Varying a helical minibinder against an HTH-type transcriptional regulator

The target was a helix-turn-helix (HTH) type transcriptional regulator from Actinomycetes. Its site was a long, mostly helical surface, built from stretches near both ends of the chain, with hydrophobic side chains interspersed with charged ones. All structures and effects here were computed, and none was checked by experiment.

Target sequence: MCGRKATMDGAAESLDRLFRALADPTRRDILRRVGQAEHSVSALARAYPLSFAAVQKHVALLEKAGLVSKHRHGREHLVRPLPSGLRSVRTALDELAVLWEQRIGQMDALLTDSRAAPDEERARPESQEGQVP

Starting binder, 92 residues: PSRKEAFEFVSQNVKQQSKMMKKLEKVLEEKAKTDKEQAKMLKELKKIMKEFEKAKKLFEKNFSAGLRALLKLMREFSRLFKRVYNYSLDNL

Predicted complex (target, then binder):
Amino acid sequence: MCGRKATMDGAAESLDRLFRALADPTRRDILRRVGQAEHSVSALARAYPLSFAAVQKHVALLEKAGLVSKHRHGREHLVRPLPSGLRSVRTALDELAVLWEQRIGQMDALLTDSRAAPDEERARPESQEGQVP
Amino acid sequence: PSRKEAFEFVSQNVKQQSKMMKKLEKVLEEKAKTDKEQAKMLKELKKIMKEFEKAKKLFEKNFSAGLRALLKLMREFSRLFKRVYNYSLDNL
Repeated sequence: MCGRKATMDGAAESLDRLFRALADPTRRDILRRVGQAEHSVSALARAYPLSFAAVQKHVALLEKAGLVSKHRHGREHLVRPLPSGLRSVRTALDELAVLWEQRIGQMDALLTDSRAAPDEERARPESQEGQVP
Repeated sequence: PSRKEAFEFVSQNVKQQSKMMKKLEKVLEEKAKTDKEQAKMLKELKKIMKEFEKAKKLFEKNFSAGLRALLKLMREFSRLFKRVYNYSLDNL
């Protein structure tokens, strides 16, 4: 697990993949239905005007995003929601917010860094104010 | 850091922020078709992106003035980004 090396790009990519998986209204409806009661892939396919293969692809995309899992029950494969998937998204959002605040702070410090200020002495520029709002 | 190092550091972060703004715009464009609240958020984002381009140009002419403008907009974007994602998660 690379949690200690989380980057703004990595956290943003994870959030983007999750929200892309949920961009399709059929996938959102599948998630809602399986949250109310377990459904087989066959039962889900009957609920939509889509081929069985198309519904399988939707379920696979949700599974890859960590939002559902499949498990065998008899001869059927049942689809279950993974509540931890949504909690992981909120955690990733919080981590991204921390990384942003750290980066903003680093850049803000450049406005008061005296070593950066001497290089800005040019014939035309206004003097810098040392403080930021 | 040297002036060159400071400029490069800010420029890299500006590029990263522009990339994230474009990604959020794409998410909101899809959602705004069916959600009035996210359409308002898309309008807010487009204003931020327009001002961000102006701040990038100012940064090329005046390091301090441009950086102040960029930081203000990065804070605005951060707040909007969180609002969009939390709103989406609350309304799944």

The binder engaged the site mainly through helices 1 and 3. Each mutant was made from the running best, initially the starting design, and compared with it. All mutations were in the binder.

The first mutant combined P1M and F9Y. P1, at the binder's tip, only grazed the target around L110, while F9 in helix 1 lay against target R103, Q106 and M107. Predicted binding stayed about the same. The binder shifted, and Y9 kept the M107 contact while hydrogen bonding to target Q106, suggesting room for a hydroxyl but little profit from it.

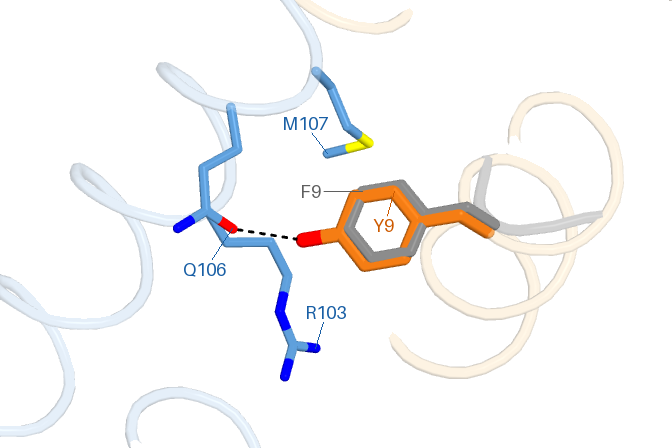
F9Y with the old binder overlaid on the new pose, showing the old side chain in gray, the new in orange, and target R103, Q106 and M107 in blue. These views use one predicted model apiece and draw its polar contacts as dashes; only those that persist from model to model count as bonds in the text.

Next came R3H with L67A. R3 in helix 1 formed a salt bridge with target E120, and L67 in helix 3 rested on target M107 and L111. The modelled interaction got weaker. H3 lost the salt bridge, and A67 reached only L111. Either loss could have mattered, though shrinking a leucine plausibly left a hydrophobic gap.

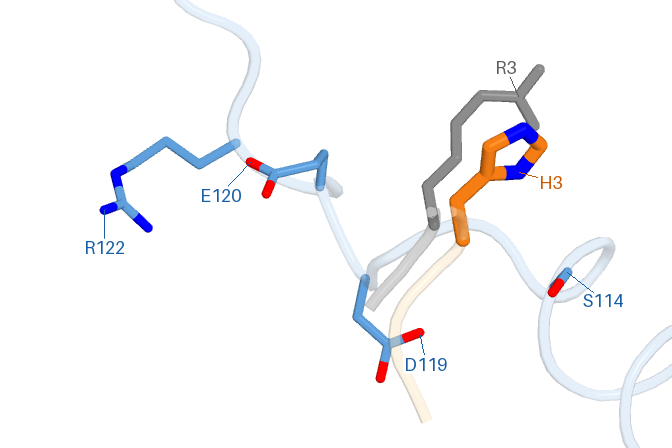
R3H beside target S114, D119, E120 and R122.

R68K and L89R both altered helix 3, where R68 touched target L111 and L89 touched target V89 and R90. The pair was predicted to weaken binding. K68 kept its contact, but binder R89 gave up the leucine's packing and put a positive charge beside target R90, making it the likelier cause.

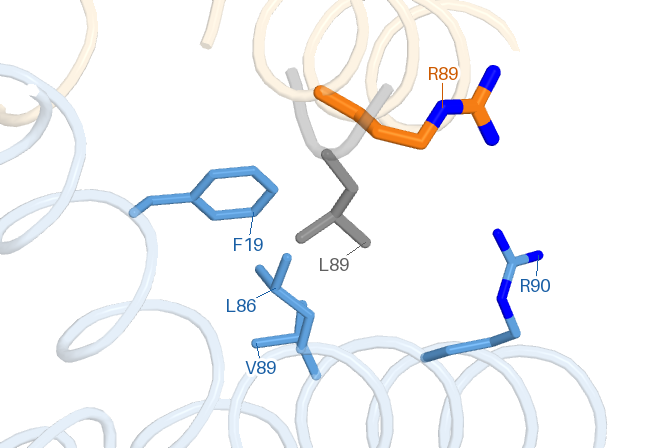
L89R among target F19, L86, V89 and R90.

In helix 1, A6Y was paired with N13M. A6 sat against target L110, and N13 hydrogen bonded to target R103 while also touching M107. Predicted binding fell sharply. The complex could not be modelled reliably, so the new contacts were unknown. Crowding by the tyrosine and loss of the asparagine's hydrogen bond were both plausible reasons.

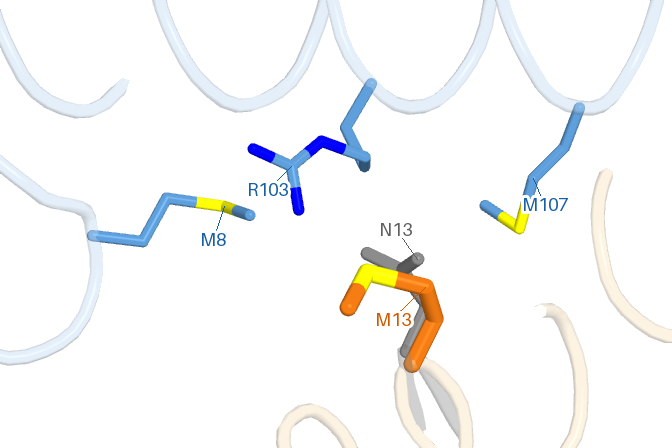
N13M overlaid on the earlier design's pose, with target M8, R103 and M107.

S64I and L67V changed neighboring turns of helix 3. S64 had just brushed target L111, whereas L67 covered both M107 and L111. The result was a weaker modelled interaction. I64 gained contact with target L111 and S114, but V67 fell short of M107, as alanine had. The extra packing nearby apparently could not replace the leucine's reach.

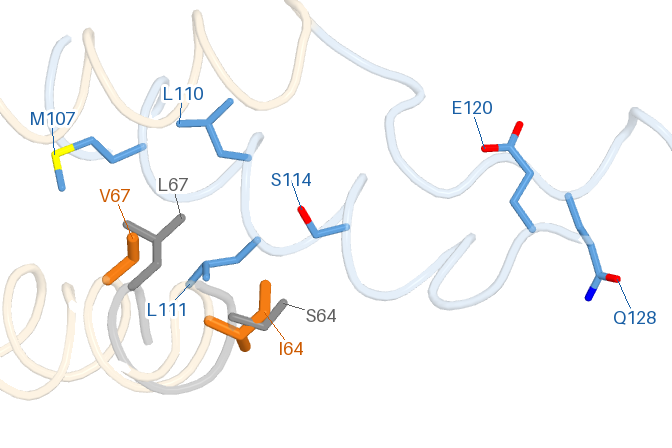
L67V and S64I near target M107, L110, L111 and S114.

Another mutant carried K31E and L71N. K31 in helix 1 sat near the like-charged target R28, and L71 in helix 3 contacted target I104, M107 and D108. Predicted binding hardly moved. E31 made a salt bridge with R28, while N71 kept I104, lost M107 and hydrogen bonded to D108. A gain may have offset a loss, or neither mattered much.

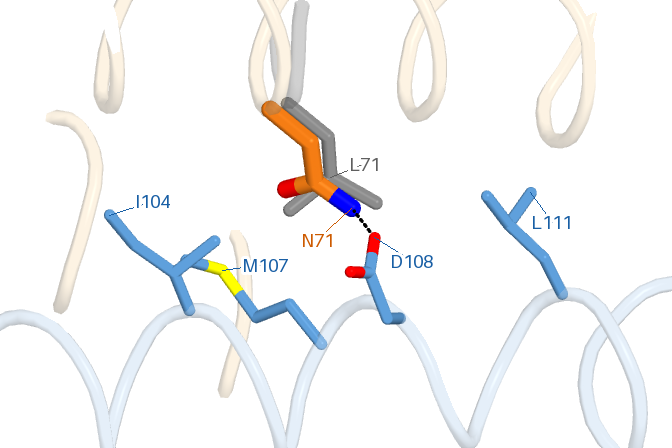
L71N with target I104, M107, D108 and L111.

L89I and D90S came at the end of helix 3, where L89 leaned on target V89 and R90, and binder D90 formed a salt bridge with that arginine. The modelled interaction was essentially unchanged. I89 made only glancing contact and S90 had no stable partner, so these interactions seemed dispensable. That pointed to charge, more than lost packing, as the trouble with L89R.

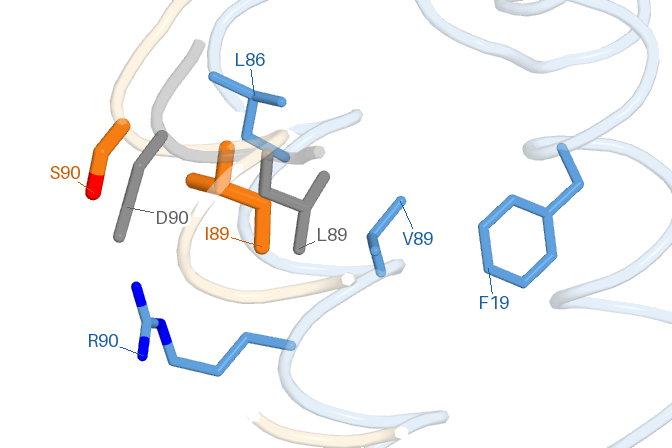
L89I and D90S near target L86, V89 and R90.

P1N and A6F replaced the loosely contacting terminal proline and the alanine facing target L110. Together they were predicted to weaken binding. N1 made no lasting contact, while F6 touched target M107 and L110, and binder F63 lost its hold on L110. The larger ring may have disturbed the local fit, which would also agree with the A6Y mutant.

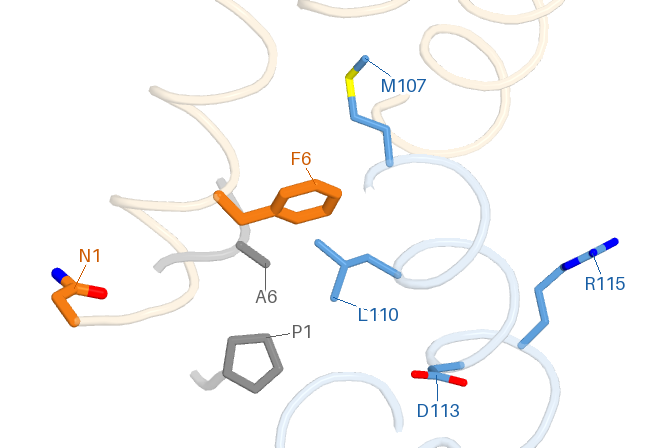
A6F and P1N with target M107, L110, D113 and R115.

P1M was then combined with R3A, changing the proline that skimmed the target near L110 and the arginine paired with target E120. There was no appreciable change in predicted binding. M1 remained peripheral, and A3 met target P118. The salt bridge therefore looked optional, shifting suspicion for the R3H/L67A result toward L67A.

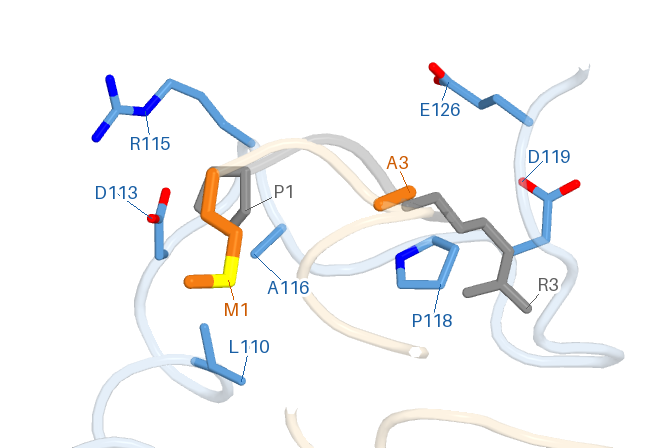
R3A and P1M near target L110, A116, P118 and D119.

L71P with D90S replaced the leucine lying on target I104, M107 and D108 and the aspartate paired with target R90. The modelled interaction held roughly steady. P71 scarcely reached its neighbors, S90 had no steady partner, and binder F9, V10 and F63 lost contacts too. Proline usually disrupts a helix, and the contacts did not explain this tolerance.

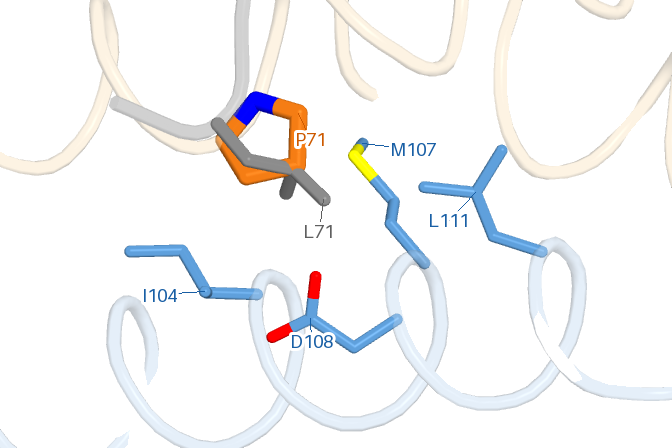
L71P beside target I104, M107, D108 and L111.

L67F and S78D followed, both in helix 3. L67 had contacted target M107 and L111, and S78 lay against target W100. This mutant was predicted to weaken binding greatly, and it yielded no trustworthy pose. A rigid ring may not have fitted at 67, or aspartate may have been costly to bury beside tryptophan.

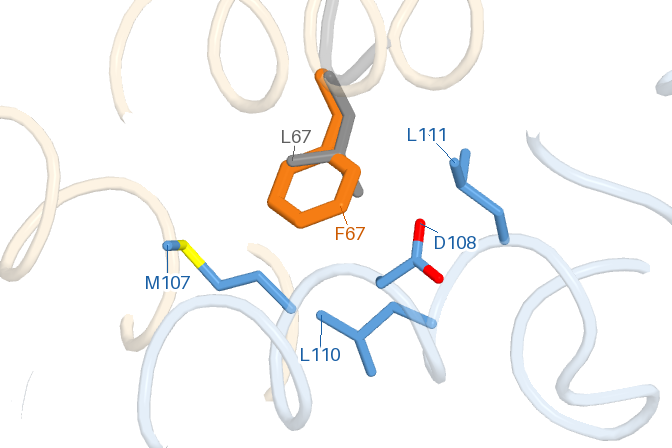
L67F overlaid on the earlier design's pose, with target M107, D108, L110 and L111.

N62S and L67Y changed a loop asparagine with no stable target contact and the same leucine on target M107 and L111. The modelled interaction became far weaker, with no dependable placement of the binder. Since N62 lay outside the interface, tyrosine was the likelier cause, consistent with position 67 suiting a leucine-sized side chain.

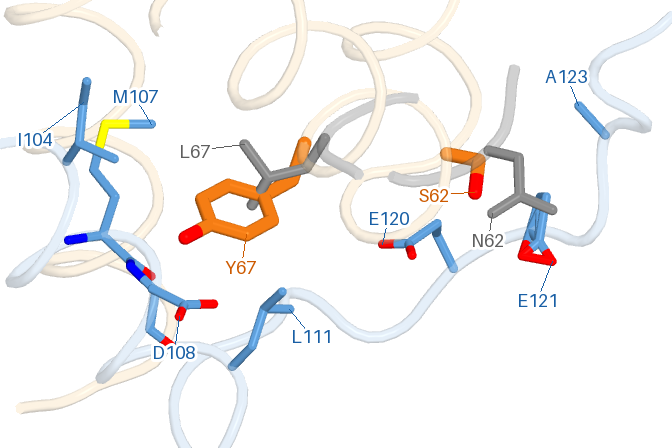
L67Y and N62S with target I104, M107, D108 and L111.

F9S and F63L replaced two phenylalanines, F9 against target R103, Q106 and M107, and F63 in helix 3 against target L110. Predicted binding dropped steeply, and the pose was too uncertain to read. Loss of hydrophobic bulk was a reasonable explanation, although the two mutations could not be separated.

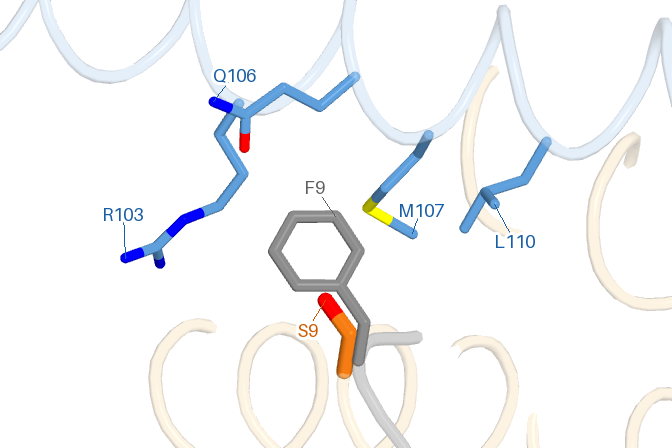
F9S with target R103, Q106, M107 and L110.

V27Y was tried with F81Y. V27 in helix 1 had no consistent target contact, and F81 in helix 3 sat on target L93, L96 and W100. The pair was predicted to strengthen binding, and this mutant became the running best. Y27 reached target F19, while Y81 touched target L15, L96 and W100. Binder Q17 and M20 also gained contacts. Wider coverage of the hydrophobic surface probably helped, though neither tyrosine was tested alone.

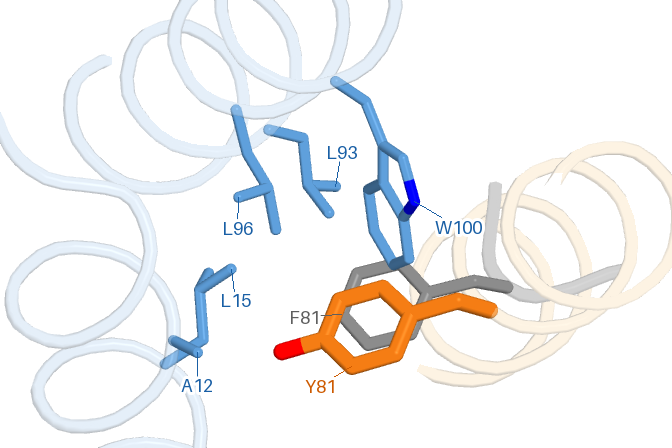
F81Y among target A12, L15, L93, L96 and W100.

On that background came R75V and D90H in helix 3. R75 had rested on target I104, and D90 paired with target R90. The modelled interaction got much weaker, leaving no reliable structure. Because D90S had been tolerated, the lost salt bridge seemed insufficient as an explanation. The short, branched valine may have harmed packing or the helix, or histidine may have suited its arginine neighbor poorly.

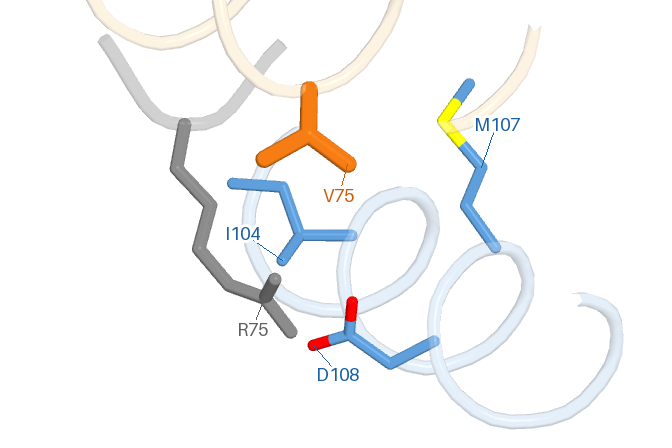
R75V near target I104, M107 and D108.

Q17M and K31M both lay in helix 1. Q17 touched and hydrogen bonded to target W100, and K31 still faced target R28. Predicted binding strengthened, and both mutations joined the running best. M17 lay on W100 without the hydrogen bond, and M31 contacted target A23 and R28. Methionine plausibly suited the tryptophan's broad face and relieved repulsion at 31, although the K31E/L71N result cautioned against crediting charge relief alone.

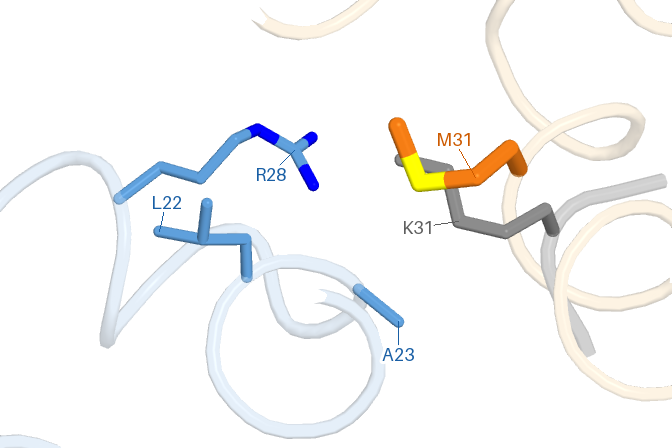
K31M beside target L22, A23 and R28.

S78M and Y85V returned to helix 3, where S78 now only skimmed target W100 and Y85 contacted target F19 and L93. The modelled interaction got stronger, so both were kept. M78 settled against target A97 and W100, and V85 touched target L15, F19 and L93. Binder L24 also reached F19, and binder K23 formed a salt bridge with target D16. Methionine probably filled space that serine left open, while the smaller valine may have let the helices seat differently.

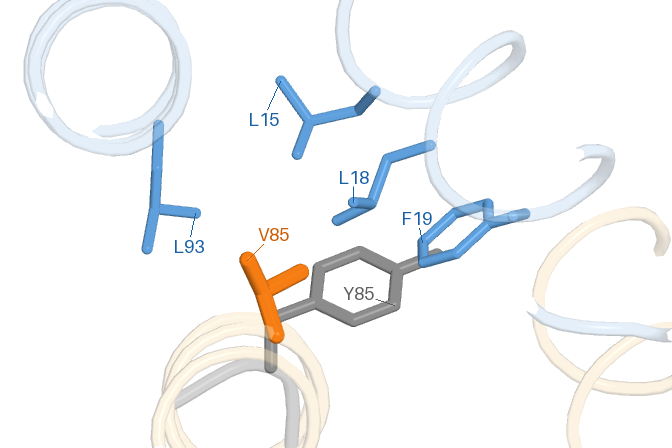
Y85V among target L15, L18, F19 and L93.

That mutant was the best overall. It carried Q17M, V27Y, K31M, S78M, F81Y and Y85V, had a confidently modelled interface, and was predicted to bind far more strongly than the start.

Final sequence: PSRKEAFEFVSQNVKQMSKMMKKLEKYLEEMAKTDKEQAKMLKELKKIMKEFEKAKKLFEKNFSAGLRALLKLMREFMRLYKRVVNYSLDNL

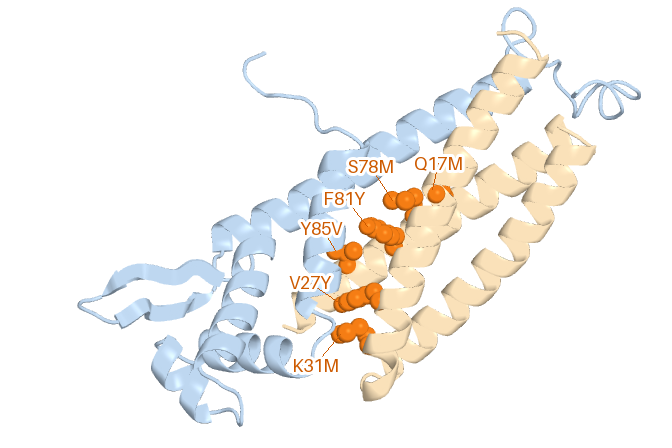
The final complex, with the target pale blue, the binder pale orange and side chains that differ from the start as orange spheres.

For this target, the predictions favored broad hydrophobic coverage from both binder helices. That meant methionines at binder positions 17 and 78 around target W100, tyrosines at 27 and 81 with a compact valine at 85 over the target's L15, F19 and L93 patch, and methionine at 31 beside target R28. Around target M107, L110 and L111, they favored keeping the binder's small A6, aromatic F9 and F63, and especially L67. Binder N13, hydrogen bonded to target R103, and binder R75, against target I104, also looked worth retaining. Since mutations came in pairs, these individual preferences remained inferences.

The predictions argued against large rings at binder position 6, smaller or aromatic replacements at 67, aspartate at 78, and a positive charge at 89 beside target R90. The salt bridges from binder positions 3 and 90 appeared expendable, and position 71 was tolerant despite its central location.